Biochemist: The target is the NEAT domain of iron-regulated surface determinant protein C from Staphylococcus aureus: ADSGTLNYEVYKYNTNDTSIANDYFNKPAKYIKKNGKLYVQITVNHSHWITGMSIEGHKENIISKNTAKDERTSEFEVSKLNGKIDGKIDVYIDEKVNGKPFKYDHHYNITYKFNGPTDVAG

The starting design is a 68-residue minibinder: NEEDEDEEISVEDLIYSDVDDSPRINLLIYLLMKALGKKKITKRTAKRIAKKYSYEELESMVDKLFGN

Co-folded model of the target and the binder:
Amino acid sequence: ADSGTLNYEVYKYNTNDTSIANDYFNKPAKYIKKNGKLYVQITVNHSHWITGMSIEGHKENIISKNTAKDERTSEFEVSKLNGKIDGKIDVYIDEKVNGKPFKYDHHYNITYKFNGPTDVAG
Amino acid sequence: NEEDEDEEISVEDLIYSDVDDSPRINLLIYLLMKALGKKKITKRTAKRIAKKYSYEELESMVDKLFGN
Repeated sequence: ADSGTLNYEVYKYNTNDTSIANDYFNKPAKYIKKNGKLYVQITVNHSHWITGMSIEGHKENIISKNTAKDERTSEFEVSKLNGKIDGKIDVYIDEKVNGKPFKYDHHYNITYKFNGPTDVAG
Repeated sequence: NEEDEDEEISVEDLIYSDVDDSPRINLLIYLLMKALGKKKITKRTAKRIAKKYSYEELESMVDKLFGN
């Protein structure tokens, strides 16, 4: 099939252990094969804190937002739908807390573990 | 003030709490507690964590929650 659902988990970078980041990644993802290329579509929650994402060096292509739920869905070209692929997330918070400015700006490496159908190339 | 120390606060409210003067410290404690699946924490426990670890130690601990 050229599209479908894609089971996955977000691991701590270069491990098989679940990352704290995993809670921010809604399940399942979707996959699409188009023009000979593989894509995944991933929805994150807490979208206002997770301000950037990349998978395999490809920056997210945001395809939809749901502001009421604080979610967004992003598409990424990927080399495979099964196995581990490294990525990055940016966590950025710029708010006032008790009248004082607060800024948090960190970049984290994570590992996606995709468990897609075995009959789709990549 | 012993009652204040036994006060439970929601983990989700840690960044806005008076556990530490620095909201950055409180955010780091929030992330650590979230990783343990905790929904509530006493002020005594949260303040103990804030006092026990430096900012750099807490930051390193949080980095490890991502595998960094």

Where do they meet?

Structural biologist: All the structures and binding outcomes here are computed, and none is an assay result. The binder's helix 1 lies across target Ile20, Trp49, Ile93, Phe102 and Tyr104, and the preceding loop reaches target Glu95 and Val97. Helix 3 ends against target Ile20, Ala21, Ile89 and Tyr108.

Biochemist: Binder Arg24, in helix 1, rests on target Phe102 and hydrogen-bonds to the Lys103 backbone. Gly67, in the binder's tail, grazes target Lys12 and Tyr13. Does R24W/G67Y enhance binding?

Structural biologist: No, predicted binding is diminished. The variant has no reliable placement, so contacts cannot explain why.

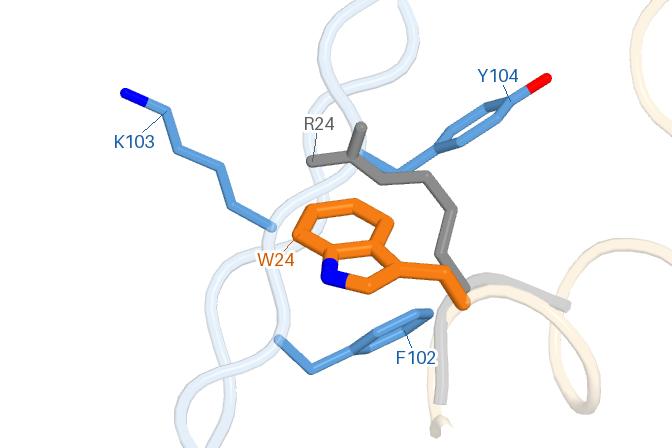
R24W beside target Phe102, Lys103 and Tyr104, with the old side chain gray, the new one orange and target residues blue. Only one of the repeated predictions is pictured each time, with dashes for its possible hydrogen bonds; the description keeps to bonds found in a majority of the models.

Biochemist: Binder Pro23, in helix 1, touches target Val97 and Phe102. Binder Phe66, in helix 3, sits among target Ile20, Ala21, Ile89 and Tyr108, with a backbone bond to Tyr13. Is the binder improved by P23I/F66N?

Structural biologist: It appears not; modelled binding worsens. No clear bound arrangement emerges. Polar asparagine may suit that nonpolar patch poorly, though either replacement could be responsible.

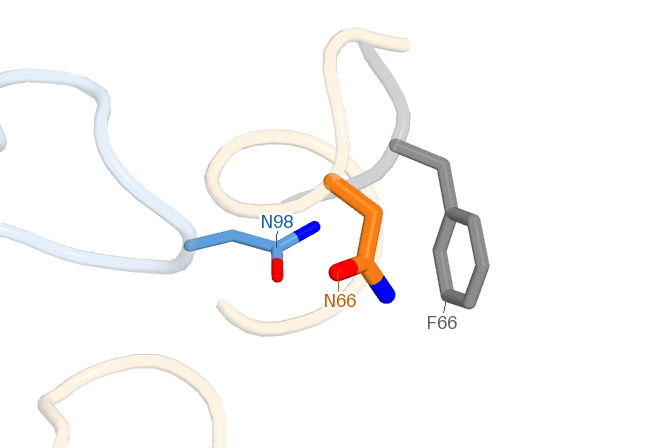
F66N with target Asn98, the old binder overlaid on the new pose.

Biochemist: Binder Leu65, in helix 3, leans on target Ile20, and its backbone bonds to Ser19 and Ile20. Summarise the consequence of L65D/G67M, which also replaces the tail glycine.

Structural biologist: Reduced predicted binding, with the binder's position uncertain. A charge beside target Ile20 could be costly, as could losing glycine's flexibility.

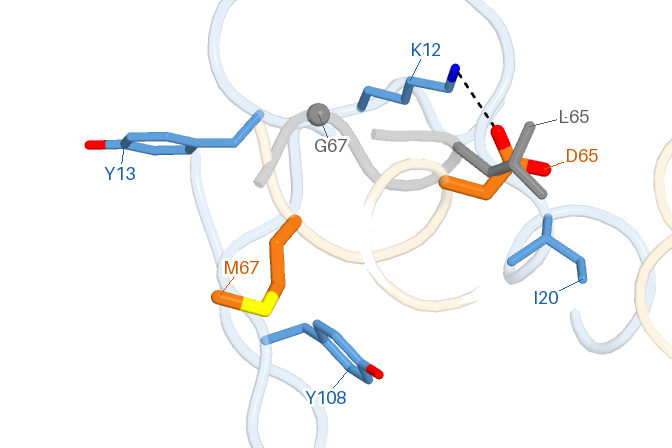
L65D/G67M with target Lys12, Tyr13, Ile20 and Tyr108.

Biochemist: Binder Lys34, in helix 1, only brushes target Asp23 and Tyr24. What is expected from P23W/K34T, which also replaces the proline against target Val97 and Phe102?

Structural biologist: Probably diminished binding. The complex is poorly defined, and the two effects cannot be separated.

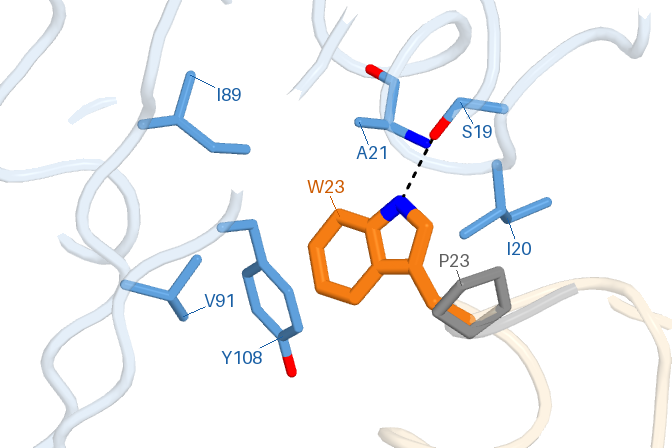
P23W with target Ile20, Ala21, Ile89 and Tyr108, the old binder overlaid on the new pose.

Biochemist: In helix 1, binder Leu28 skims target Tyr104, and binder Tyr30 lies against target Trp49. Can changing them along with binder Pro23 and Phe66, as P23W/L28F/Y30I/F66W, be regarded as beneficial?

Structural biologist: No, it is predicted to be detrimental. Added bulk might disturb the fit, but there is no trustworthy geometry to confirm that.

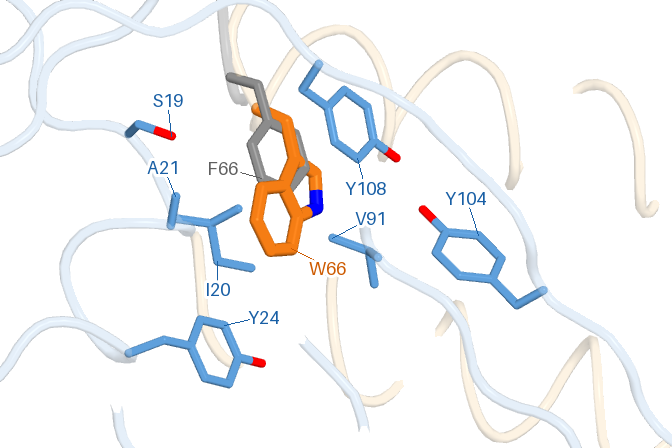
F66W with target Ile20, Tyr24, Val91, Tyr104 and Tyr108.

Biochemist: Tyr16, in the binder's loop, hydrogen-bonds to target Glu95 and touches Val97. Is binding enhanced by Y16R?

Structural biologist: No, it is diminished in the prediction, with no dependable placement. Arginine could in principle pair with glutamate, so I infer that tyrosine's ring or bonding geometry matters.

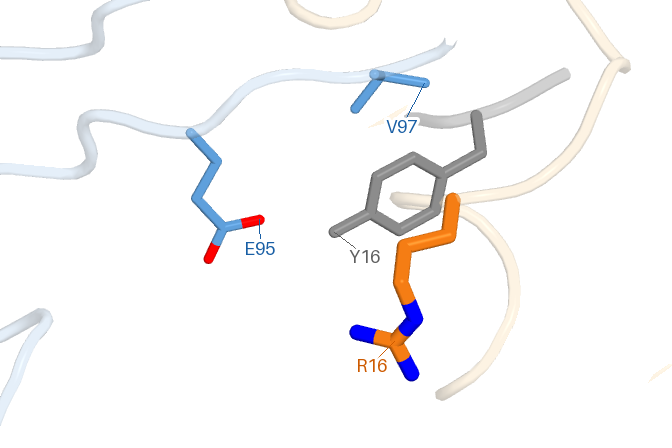
Y16R with target Glu95 and Val97.

Biochemist: Does F66I alone improve the binder, replacing the ring that meets target Ile20, Ala21, Ile89 and Tyr108?

Structural biologist: It appears not; computed binding worsens, and the bound position is unresolved. Being hydrophobic seems insufficient, perhaps because short, branched isoleucine cannot fill the space of a flat ring. The starting design remains the parent sequence.

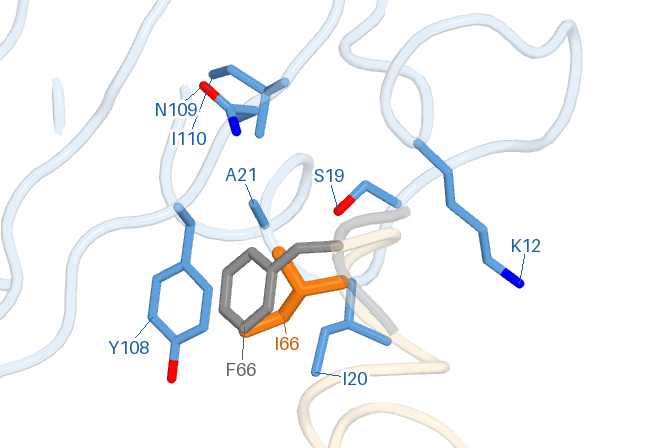
F66I with target Ser19, Ile20, Ala21 and Tyr108.

Biochemist: In helix 1, binder Leu31 touches target Ile20, while binder Lys34 hardly reaches target Asp23 and Tyr24. Summarise the effect of L31F/K34L.

Structural biologist: Greatly enhanced predicted binding, making this the parent sequence. Binder Phe31 spans target Ile20, Tyr24 and Tyr104, and binder Leu34 settles against target Asp23 and Tyr24. Hydrogen bonds shift too: binder Asp63 gains target Tyr108, and the binder's Phe66 backbone trades target Tyr13 for Ser19. Fuller nonpolar packing probably helps, though the credit belongs to the pair.

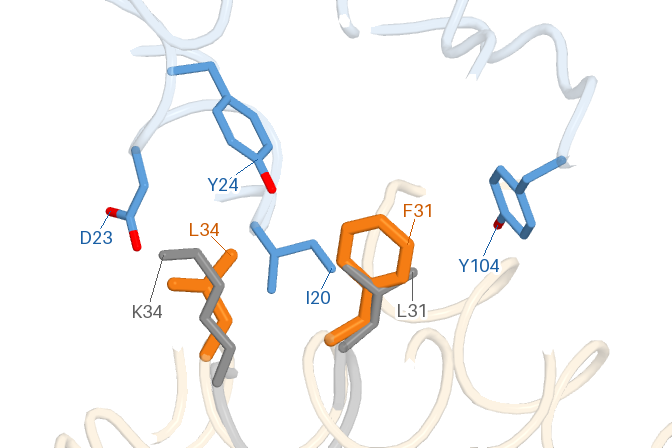
L31F/K34L with target Ile20, Asp23, Tyr24 and Tyr104.

Biochemist: Binder Lys64, in helix 3, makes glancing contact with target Lys12. What is the expected outcome of K64Y?

Structural biologist: Probably improved binding, and the replacement is carried forward. Binder Tyr64 lies against target Lys12, plausibly offering a ring to pack against where there was a like charge. Binder Asn68 also regains a hydrogen bond to target Asn109, while binder Asp63 loses its bond to target Tyr108, so the cause may not be purely local.

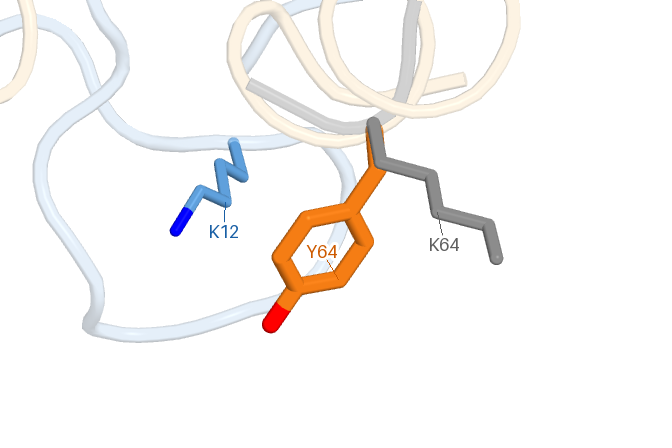
K64Y with target Lys12.

Biochemist: The next step replaces that tyrosine, binder Pro23 on target Val97 and Phe102, and binder Leu65 and Phe66 around target Ile20. Is P23L/Y64E/L65A/F66Y beneficial?

Structural biologist: No, it is predicted to be strongly detrimental. Binder Leu23 and Ala65 keep the old contacts, but Glu64 scarcely reaches target Lys12. Binder Tyr66 hydrogen-bonds to target Tyr24 while losing Ile89 and Val91, and binder Arg24 releases the target's Lys103 backbone. The hydroxyl may draw the ring away from nonpolar partners, but no replacement is isolated.

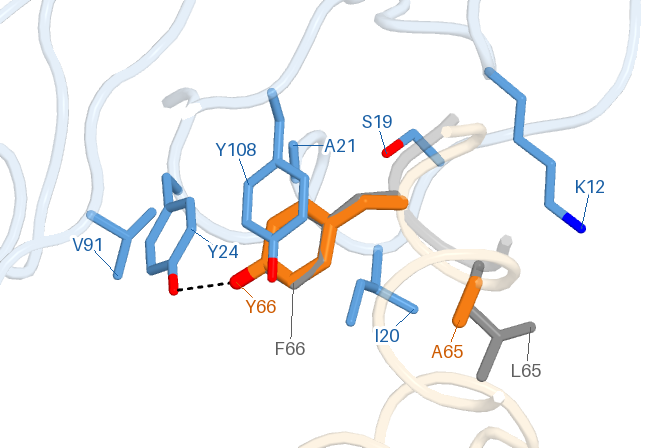
F66Y and L65A with target Ile20, Ala21, Tyr24, Val91 and Tyr108.

Biochemist: Ile15, in the binder's loop, touches target Val97 and Phe102. Binder Asp20 in that loop, Leu32 in helix 1 and Tyr55 in helix 3 have no persistent target contact. Does I15P/D20L/L32I/Y55T enhance binding?

Structural biologist: Yes, modelled binding is enhanced, and all four join the parent sequence. Binder Pro15 rests on target Trp49, while binder Tyr16 gains packing on Trp49 and hydrogen bonds to it and target His48. Proline may shape the loop favorably. The other replacements still make no lasting contact, but could act through the binder's fold.

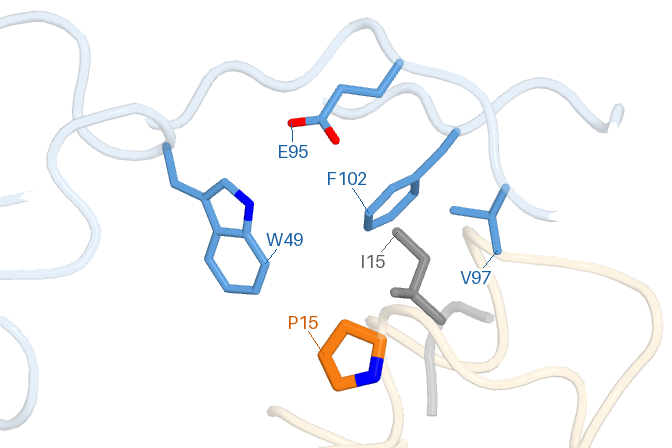
I15P with target Trp49, Glu95, Val97 and Phe102.

Biochemist: Binder Leu27, in helix 1, nestles among target Trp49, Ile93, Phe102 and Tyr104. Binder Tyr64 now only grazes target Lys12. Is L27F/Y64K an improvement?

Structural biologist: It appears not; predicted binding worsens. Binder Phe27 keeps those partners and adds target Val91, and binder Lys64 stays marginal. However, binder Phe31 leaves target Ile20, and binder Arg24 loses its bonds to target Lys103 and His106. The larger ring may displace its neighbors, though the lysine could contribute.

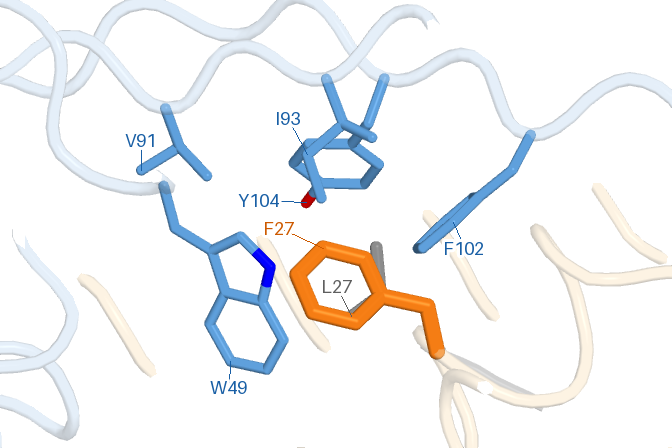
L27F with target Trp49, Val91, Ile93, Phe102 and Tyr104.

Biochemist: Summarise the consequence of Y64W, at that same light contact with target Lys12.

Structural biologist: Essentially unaltered predicted binding, so tyrosine stays. Tryptophan also just brushes target Lys12, suggesting its extra surface goes unused.

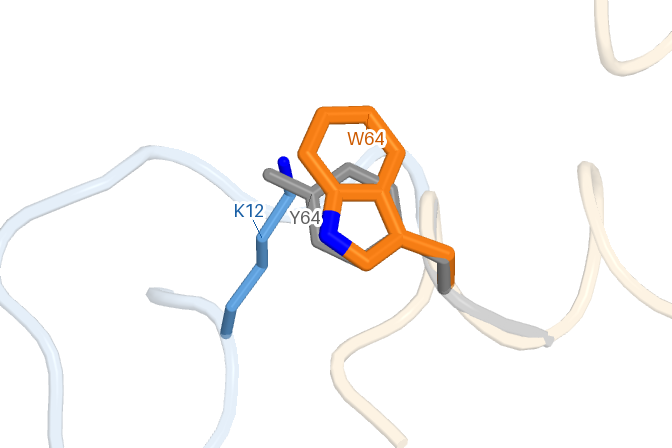
Y64W with target Lys12.

Biochemist: Binder Pro15 and Leu27 both touch target Trp49, while binder Leu65 and Phe66 both touch target Ile20. What should we expect from P15I/L27M/L65A/F66W?

Structural biologist: Probably diminished binding, by the prediction. Binder Ile15 and Ala65 retain the old contacts, but Met27 loses target Tyr104. Binder Trp66 gains target Tyr24, Val91 and a hydrogen bond to Tyr104, while giving up Ile89. Binder Tyr16 lets go of target His48 and Trp49, which fits a role for proline in shaping the loop without proving it.

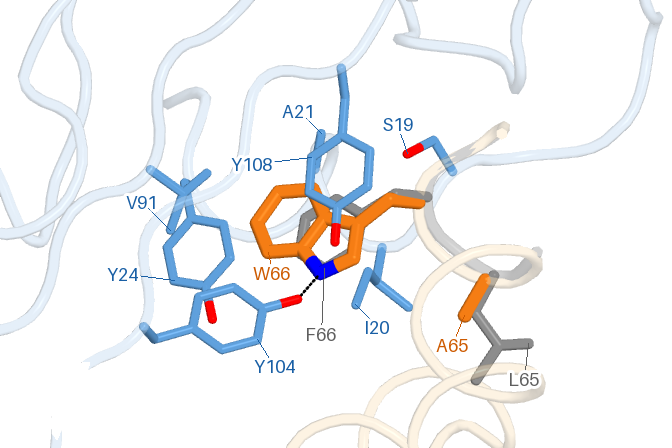
F66W and L65A with target Ile20, Tyr24, Val91, Tyr104 and Tyr108.

Biochemist: Binder Phe31 bridges target Ile20, Tyr24 and Tyr104. Can F31M be regarded as beneficial?

Structural biologist: No, it is computed to be detrimental. Methionine keeps target Ile20 and Tyr104 but misses Tyr24, and binder Tyr16 and Arg24 lose hydrogen bonds. This step isolates position 31, where a broad, rigid ring seems to fit the target's tyrosines better than a flexible chain.

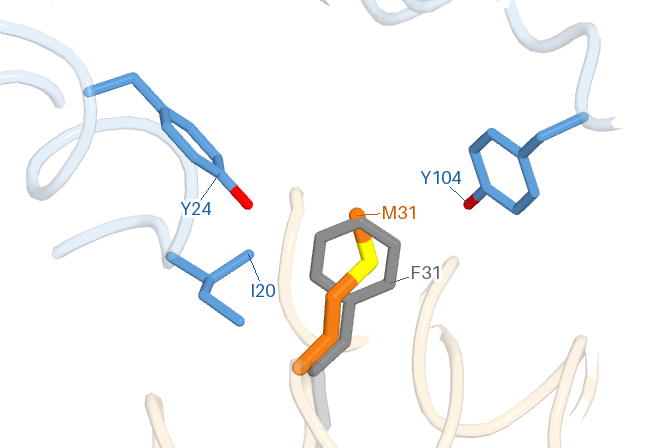
F31M with target Ile20, Tyr24 and Tyr104.

Biochemist: Binder Leu27 contacts target Trp49, Ile93, Phe102 and Tyr104, and binder Leu34 rests on target Asp23. Is binding enhanced by L27I/L34N?

Structural biologist: No, expected binding is diminished. Binder Ile27 loses target Ile93, and binder Asn34 only skims target Asp23 and Tyr24. Both replacements loosen packing and generally favor helices less than leucine, so either could be the cause.

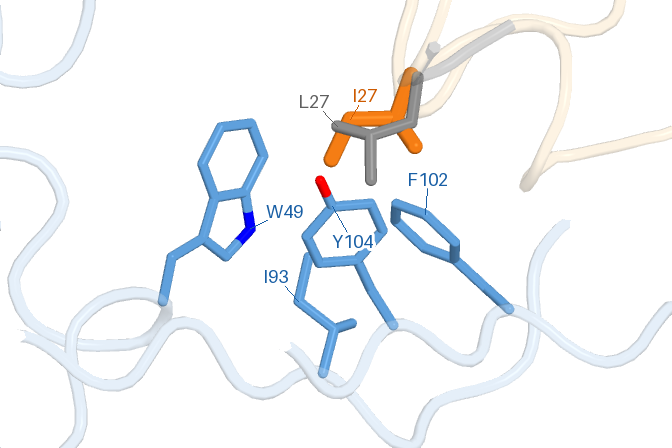
L27I with target Trp49, Ile93, Phe102 and Tyr104.

Biochemist: Binder Arg24 hydrogen-bonds to target His106 and the Lys103 backbone, while binder Tyr64 brushes target Lys12. Is the binder improved by R24E/Y64K?

Structural biologist: It appears not; predicted binding hardly changes, and the parent sequence stays. Binder Glu24 just grazes target Phe102 and Lys103, as binder Lys64 does target Lys12. New contacts may compensate: binder Leu28 meets target Tyr104, and binder Asn68 bonds to target Asn109. Tyrosine's earlier advantage at binder position 64 may depend on the surrounding sequence.

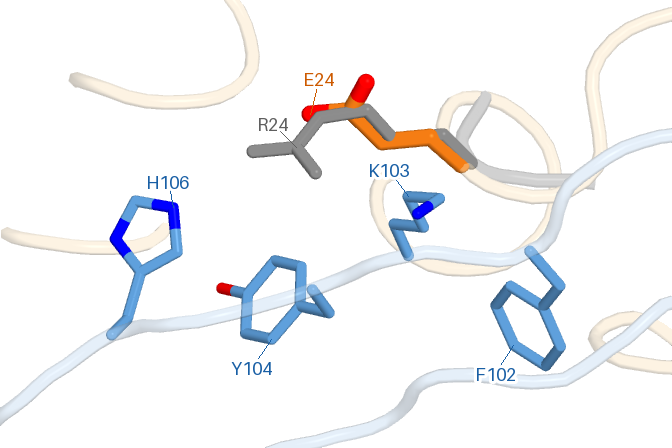
R24E with target Phe102, Lys103, Tyr104 and His106.

Biochemist: Which design comes out best overall?

Structural biologist: The one carrying I15P/D20L/L31F/L32I/K34L/Y55T/K64Y, with a confidently modelled interface and far better predicted binding than the start: NEEDEDEEISVEDLPYSDVLDSPRINLLIYFIMLALGKKKITKRTAKRIAKKYSTEELESMVDYLFGN

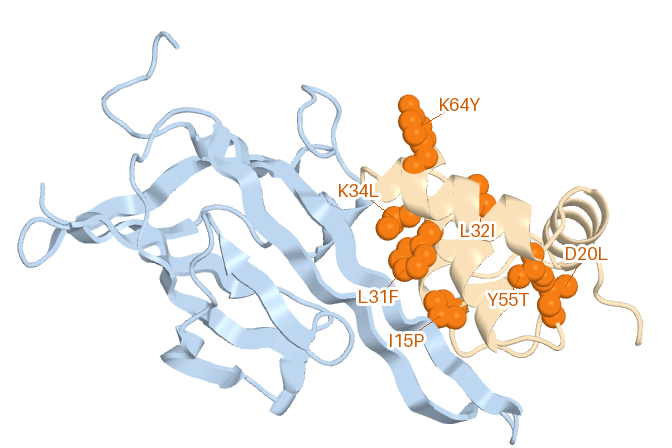
The whole final complex, with the target pale blue, the binder pale orange and side chains that differ from the start as orange spheres.

Biochemist: What does this target want from a binder?

Structural biologist: The predictions favor closely fitted nonpolar and aromatic side chains. Single replacements support phenylalanine at binder position 31, against target Ile20, Tyr24 and Tyr104; phenylalanine at binder 66, against target Ile20, Ala21, Ile89 and Tyr108; and tyrosine at binder 16, bonding to target His48, Trp49 and Glu95.

Combined steps suggest, less firmly, keeping binder Pro15 on target Trp49, binder Leu27 in the cluster around target Ile93 and Phe102, and binder Leu34 on target Asp23. Binder Pro23 adds packing and Leu65 adds backbone bonding, though neither is tested alone. Binder positions 24 and 64 tolerate some change.

The predictions argue against swapping the binder's rings for arginine at 16, methionine at 31 or isoleucine at 66. Larger or more polar side chains at 66, and departures from leucine at 27, appear only in combinations that fare worse, even when they make new contacts.